# Replacements in an antibody Fv against a helix-turn-helix protein

The target is a helix-turn-helix domain-containing protein from Gammaproteobacteria.

Target sequence: MNVRESSLIAYDTLKTADLGRQEKQVLAGVALLIRTGQHTDGWVSRRQIAQLTGLETSTVAARTNSLIAAHRLVESEELTPCPVTGRNVHKVGLPASGGRAAA

Starting Fv, with heavy (H:) and light (L:) chains each numbered sequentially: VH: QVQLVQSGAEVKKPGSSVKVSCKASGGTFNDYAIGWVRQAPGQGLEWVGSVIVSNGETNYARKFQGRVTITADKSSNIAYMELTSLRFEDTAVYYCARDILFNKPPNVEHGSVIFEVWGQGTTVTVSS VL: QSALTQPPSASGSPGQSVTISCTGTYNDSEYLDFASWYQQHAGKVPKLMIFEDIIRSSGVPDRFSGSKSGNTASLTVSGLQAEDEADYYCSSYDDKVGESVFGGGTKLTVL

The predicted pose of the binder on its target:
Amino acid sequence: MNVRESSLIAYDTLKTADLGRQEKQVLAGVALLIRTGQHTDGWVSRRQIAQLTGLETSTVAARTNSLIAAHRLVESEELTPCPVTGRNVHKVGLPASGGRAAA
Amino acid sequence: QVQLVQSGAEVKKPGSSVKVSCKASGGTFNDYAIGWVRQAPGQGLEWVGSVIVSNGETNYARKFQGRVTITADKSSNIAYMELTSLRFEDTAVYYCARDILFNKPPNVEHGSVIFEVWGQGTTVTVSS
Amino acid sequence: QSALTQPPSASGSPGQSVTISCTGTYNDSEYLDFASWYQQHAGKVPKLMIFEDIIRSSGVPDRFSGSKSGNTASLTVSGLQAEDEADYYCSSYDDKVGESVFGGGTKLTVL
């Protein structure tokens, strides 16, 4: 199984039927950023998500918080630089099946 | 915002070559992939190939392998598609388009090009 | 085109919902790669509507939505309006041959 097939299978098994429309878009945006290498150790910033999805930064913040509360995203404990703004921020990632902080 | 401006229409004879240009205006494509898509009269869209501008890596549809060369010149913000050994069925509008994804790492595979910004198209007519 | 099958036409009345399918022809992998959808009005350049199966491109109305199940991606247009009449193309990556591919297109007619 190549990296692309592995990413495709992981994404397809993410059930999103219980999520609102904007939550689905945020989750898909995180998955895209990760599978295309636009992350640091599985972590992406809210500004990266906003840039990709066209959603307002405040909307992304609200939806990522909902997804974290629902255990569909995880938030980093470490502050690291956002590639869009340069500011140190908590980032978000997918709940790991290996190699990242537990969800 | 960035616009992609393509070279003008071409009329070519079978067996000749065409080179279509695609220039970024109001922005750059240096950290993106640029793709080429054609559309024959009354037909659908057909992917021709793409280039990752930062490192020059190309991916061509097998149908065009050996006849197409896609290049990009970072200093001029111009991408090119050259198609050789032209046939009547190569008559089409040729579009360039820019991938939505910014700053792809050098060793990421070419697949999943998502064409957000499109050029106006260049009509290439192959007739005797 | 070899890898993706779309119905050649679809139609609906104003206010209805219409779904356009895009099915992969290589079933060995059991899954279609991530899909994008493009709208093309007659005489115009294509416009990106949906990418990564479900993400709406900037400025696309929320009545356009995407989904995927197995090897079939779907574009749904709800609240159908006259300006939705256009050709719609799906696109994906065929990892068996390493190519981006387009479906054959679907002409959507608003009755």

All structures, and every verdict on how a replacement affects binding, are computed rather than measured.

## H:I114L and L:I54V

The mutant combining H:I114L and L:I54V is predicted to be a far better binder than the starting design. In CDR-H3, H:Ile114 only grazes target Leu32, whereas H:Leu114, branched one carbon farther out, rests against it. In CDR-L2, L:Ile54 lies against target Lys24 and Ala28; the smaller L:Val54 instead meets Gln25 and makes a backbone hydrogen bond to it. Nearby, L:Arg56 stops packing against target Arg21.

Both replacements plausibly refine the fit to one target helix, although their shares cannot be separated. This mutant becomes the current lead.

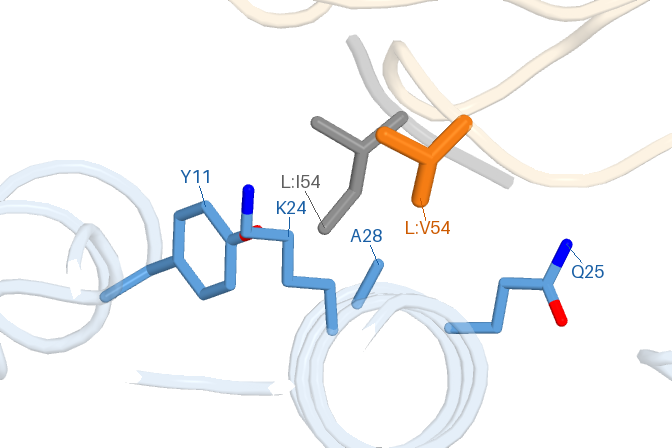
L:I54V, with the old side chain gray, the new one orange, and target Tyr11, Lys24, Gln25 and Ala28 blue. These views use one predicted model apiece and draw its polar contacts as dashes; a bond that most other predictions lack is treated as absent in the text.

## L:V54I and L:V97L

Against the current lead, L:V54I with L:V97L loses heavily on predicted binding. The restored L:Ile54 returns to target Lys24 and Ala28 and keeps the hydrogen bond to Gln25, but no longer packs against that residue. Position L:97, in CDR-L3, has no lasting target contact with either side chain. Valine may therefore fit the helix better, though an indirect cost of L:Leu97 remains possible. Neither replacement is kept.

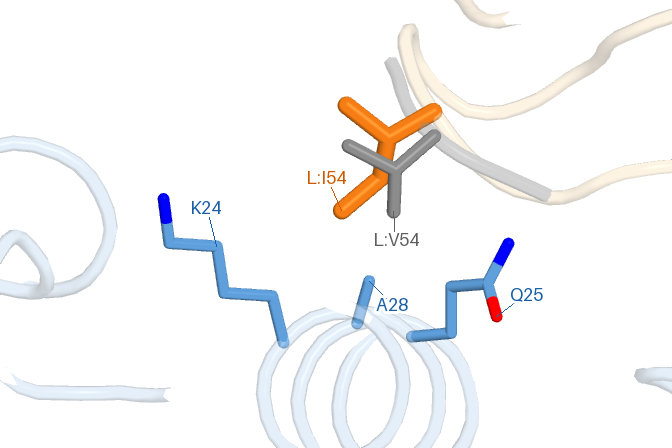
L:V54I beside target Lys24, Gln25 and Ala28.

## H:F102N and L:Y93E

Modelling of H:F102N with L:Y93E indicates severely impaired binding relative to the current lead, which stands. Beforehand, H:Phe102 in CDR-H3 brushes target Gln38, and L:Tyr93 in CDR-L3 lies against Arg4. The mutant cannot be placed reliably on the target, so its contacts are unknown. Glutamate might seem a natural partner for arginine, but trading two aromatic rings for polar groups may remove packing that shapes the loops.

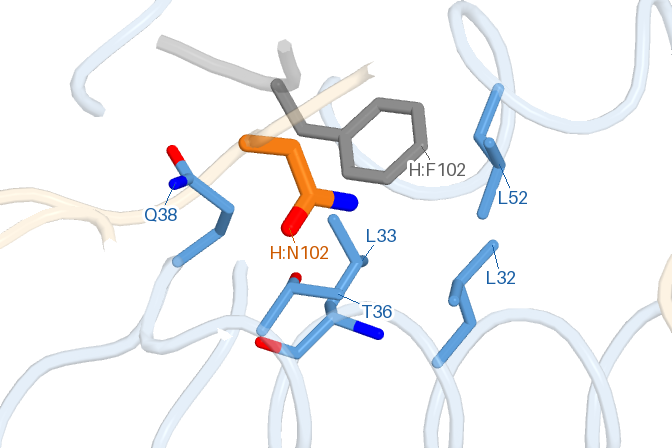
H:F102N overlaid on the earlier pose, near target Leu32, Thr36 and Gln38.

## L:F51G and L:Y93D

The binder bearing L:F51G and L:Y93D is expected to engage the target far less tightly than the current lead does. The framework residue L:Phe51 covers target Leu32 and Leu52, and glycine has no side chain to offer these hydrophobic partners. Aspartate at L:93 also removes the ring beside target Arg4. No dependable complex emerges, so lost packing is only an inferred cause. Both replacements are dropped.

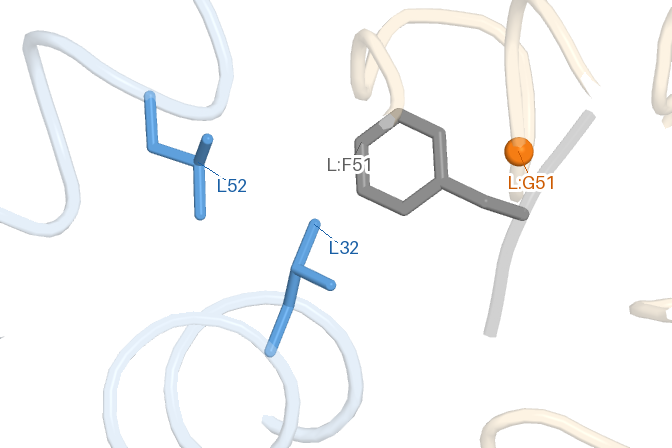
L:F51G with target Leu32 and Leu52.

## L:F51Y and L:R56L

In the predictions, the mutant with L:F51Y and L:R56L seems to bind much less strongly than the current lead. Tyrosine adds a hydroxyl to the ring facing target Leu32 and Leu52, where burying a polar group could be costly. Leucine at L:56 removes a positive charge close to target Arg21, yet any relief of repulsion fails to rescue the pair. The bound arrangement is too uncertain to assign blame, and the lead is unchanged.

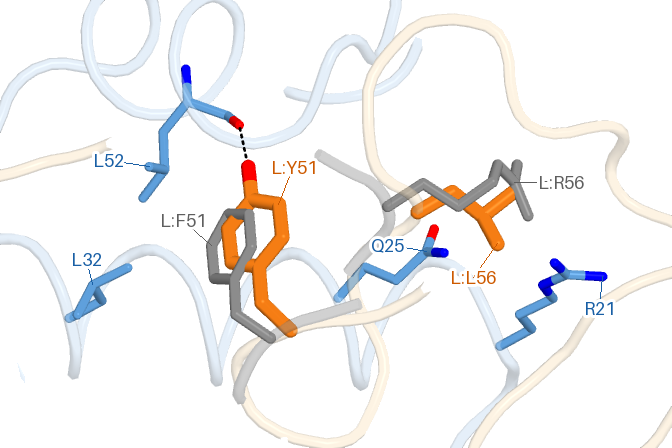
L:F51Y and L:R56L with target Arg21, Gln25, Leu32 and Leu52.

## H:K104T and L:S92Y

Assessed computationally, the binder with H:K104T and L:S92Y greatly underperforms the current lead and is set aside. Neither H:Lys104 in CDR-H3 nor L:Ser92 in CDR-L3 touches the target consistently in the lead, and the mutant has no trustworthy pose. The contacts do not explain this result.

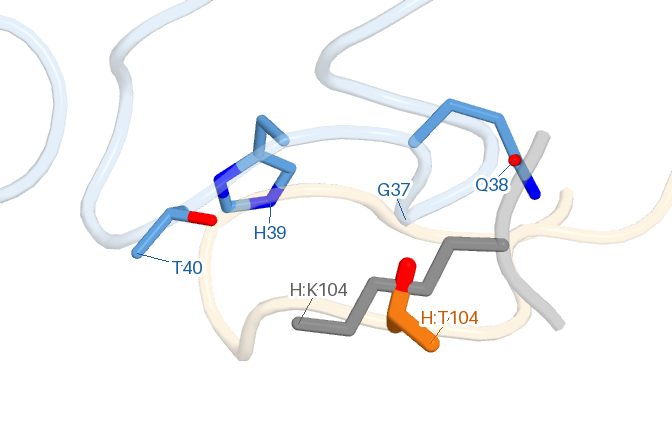
H:K104T overlaid on the earlier pose, near target Gly37, Gln38, His39 and Thr40.

## H:F102N and L:F51I

H:F102N with L:F51I gives what is predicted to be a far worse binder than the current lead. The replacements remove one ring that skims target Gln38 and another that covers Leu32 and Leu52; the new contacts cannot be established. Isoleucine is still hydrophobic, so L:51 may need the flat shape of phenylalanine. However, every replacement tried there comes with a second change that could be responsible. The lead retains both residues.

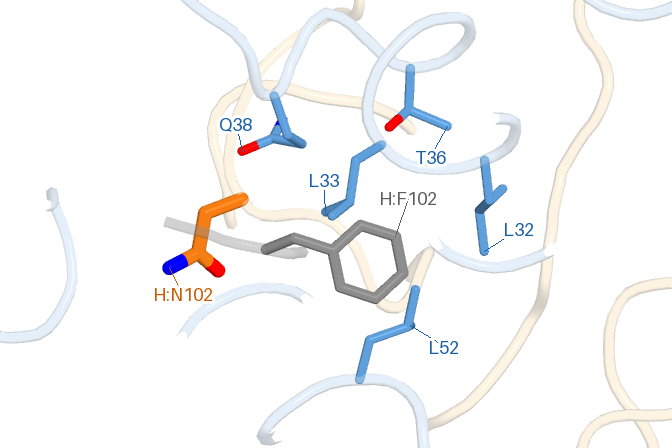
H:F102N superimposed on the earlier pose, with target Leu32, Leu33, Thr36, Gln38 and Leu52.

## H:N103Q and L:D95M

Set against the current lead, H:N103Q with L:D95M loses on computed binding. H:Asn103 has no regular target partner, and the longer glutamine only just reaches Thr36 and Gln38. In CDR-L3, L:Met95 removes the negative charge that L:Asp95 holds near target Glu5, but finds no stable contact of its own. These seemingly harmless changes do not account for the loss, and neither is carried forward.

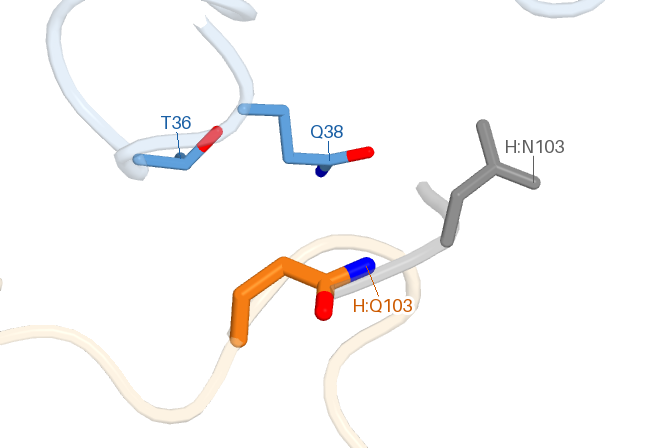
H:N103Q near target Thr36 and Gln38, with the old binder overlaid on the new pose.

## H:V108Y and L:E52I

For H:V108Y with L:E52I, the prediction is sharply impaired binding, so the current lead stays. L:Glu52 in CDR-L2 lies against target Ala28 and Leu32 and forms a salt bridge with Arg35, which isoleucine cannot do. H:Val108 lightly touches the same arginine, and tyrosine could crowd it. Either effect is plausible, but the mutant yields no reliable structure to distinguish them.

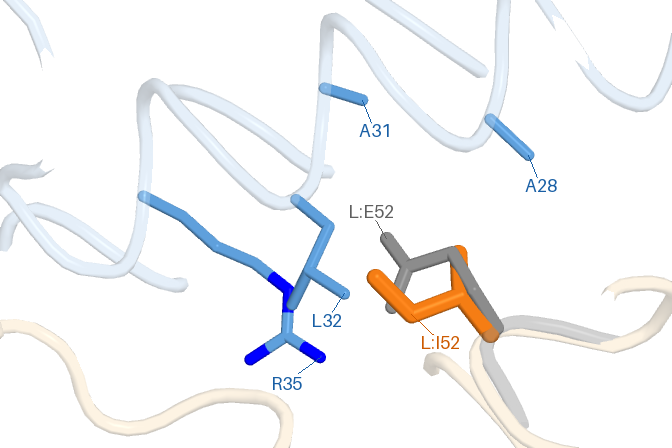
L:E52I overlaid on the earlier pose, with target Ala28, Ala31, Leu32 and Arg35.

## H:H110V and L:F34W

The binder bearing H:H110V and L:F34W is modelled to engage the target more tightly than the current lead does. In CDR-L1, L:Phe34 contacts target Leu8, Tyr11 and Arg35. The pose shifts in the mutant, where L:Trp34 lies against Leu14, Ala28, Ala31 and Arg35. L:Tyr31 also gains contact with target Tyr11, and L:Asp95 is no longer close to the like charge of Glu5.

The larger indole ring probably fills space beside the small alanines. Position H:110 makes no persistent contact before or after, although valine could influence the shape of CDR-H3. Both replacements enter the current lead.

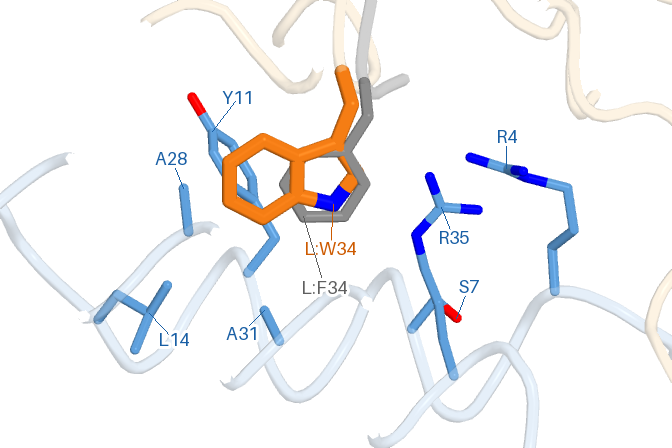
L:F34W among target Tyr11, Leu14, Ala28, Ala31 and Arg35.

## H:K104G and H:G111Y

The mutant with H:K104G and H:G111Y appears, by computation, to bind far less strongly than the current lead. Neither original residue holds a steady target contact, and the mutant's placement is unresolved, so contacts offer no explanation. Adding a glycine at one site and removing one at another may alter the conformations open to CDR-H3. The pair is discarded.

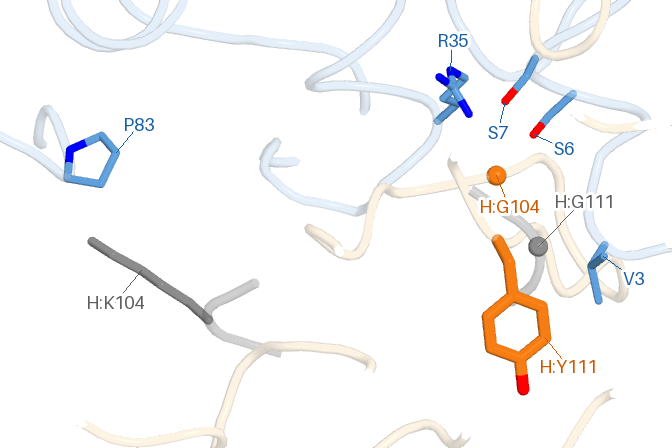
H:K104G and H:G111Y overlaid on the earlier pose, with target Val3, Ser6, Ser7, Arg35 and Pro83.

## H:F102P and L:D33N

With H:F102P and L:D33N, the binder outperforms the current lead in predicted binding. The glancing contact of H:Phe102 with target Gln38 gives way to a backbone hydrogen bond from H:Pro102, and the main chain of H:Lys104 now bonds to that of target Thr36. Proline restricts backbone rotation and may hold the loop in a suitable shape.

In CDR-L1, L:Asp33 forms a salt bridge with target Arg4 in the starting design but has no regular partner by this stage. L:Asn33 grazes target Ala10 and Tyr11, while L:Tyr31 loses its packing against Tyr11. Neither replacement is tested alone, and both join the current lead.

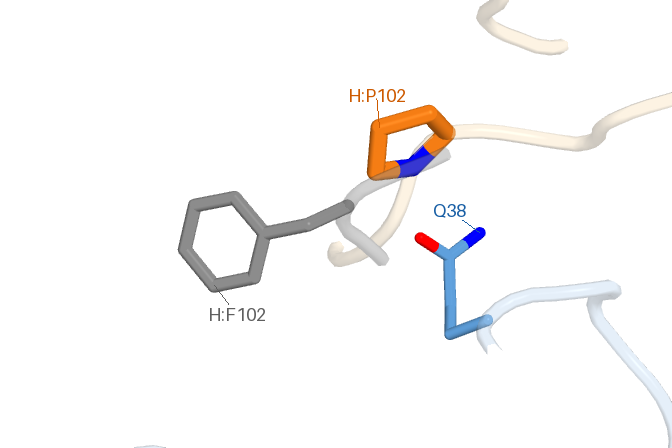
H:F102P beside target Gln38.

## H:P106S and H:N107D

The mutant carrying H:P106S and H:N107D is expected to be a much poorer binder than the current lead. H:Pro106 rests against target Met1, and H:Asn107 hydrogen bonds to His39. Serine gives up the rigid, nonpolar ring, while aspartate adds a charge and loses the amide's hydrogen bond donor. Either could unsettle CDR-H3, though no credible pose is available to show how. Neither is adopted.

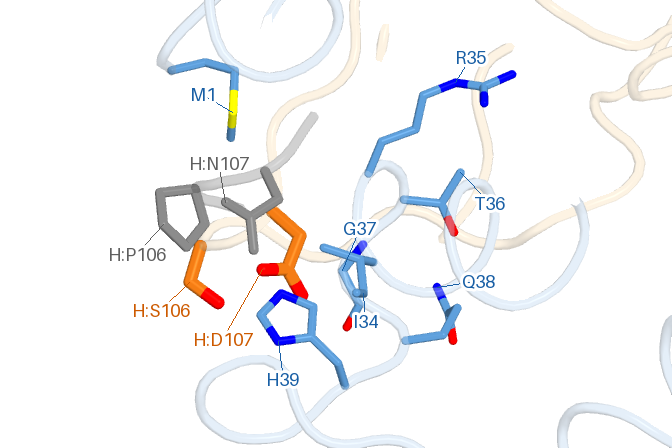
H:P106S and H:N107D overlaid on the earlier pose, with target Met1 and Ile34 through His39.

## H:E109A and L:S100V

Compared with the current lead, H:E109A with L:S100V loses by a wide margin on modelled binding. H:Glu109 forms a salt bridge with target Arg35, whereas L:Ser100 in CDR-L3 has no sustained target contact. The missing carboxylate is the simplest explanation, but the mutant's pose is uncertain and the valine may contribute. The lead is retained.

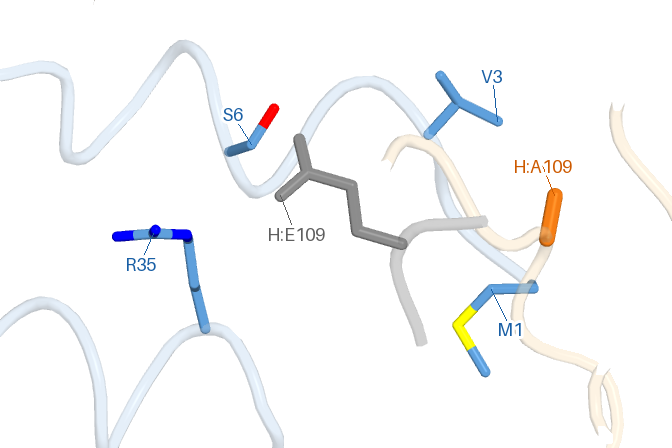
H:E109A overlaid on the earlier pose, with target Met1, Val3, Ser6 and Arg35.

## The resulting design

The best design overall carries H:F102P, H:H110V, H:I114L, L:D33N, L:F34W and L:I54V. It is predicted to bind far better than the starting Fv, and its interface is modelled with confidence.

Final sequence: VH: QVQLVQSGAEVKKPGSSVKVSCKASGGTFNDYAIGWVRQAPGQGLEWVGSVIVSNGETNYARKFQGRVTITADKSSNIAYMELTSLRFEDTAVYYCARDILPNKPPNVEVGSVLFEVWGQGTTVTVSS VL: QSALTQPPSASGSPGQSVTISCTGTYNDSEYLNWASWYQQHAGKVPKLMIFEDVIRSSGVPDRFSGSKSGNTASLTVSGLQAEDEADYYCSSYDDKVGESVFGGGTKLTVL

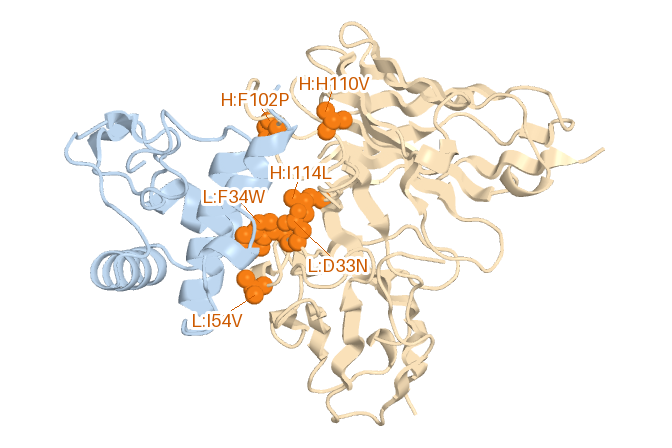
The whole final complex, with the target pale blue, the binder pale orange, and side chains that differ from the start as orange spheres.

## What the target wants from a binder

The predictions favor closely fitted nonpolar side chains along the target helix bearing Gln25, Ala28 and Leu32. H:Leu101, H:Leu114 and L:Phe51 gather around Leu32, while L:Val54 and L:Ile55 meet Gln25. A large aromatic suits L:34, where tryptophan in the final complex spans target Ala10, Tyr11, Leu14, Ala28 and Ala31 and hydrogen bonds to the backbone of Ile9.

Around this core, the predictions favor acidic side chains at L:52 and H:109, both paired with target Arg35. They also favor a CDR-H3 that offers backbone hydrogen bonds from H:Pro102 and H:Lys104 to target Gln38 and Thr36, with H:Pro106 against Met1 and a neutral amide at H:107 for His39.

Because the replacements come in pairs, warnings about single positions remain inferences. The predictions discourage exchanging L:Phe51 or enlarging L:Val54, making L:Tyr93 acidic, and removing either glutamate beside target Arg35. They also counsel care with CDR-H3 and CDR-L3 residues that make no target contact, since changes there can accompany large losses in predicted binding.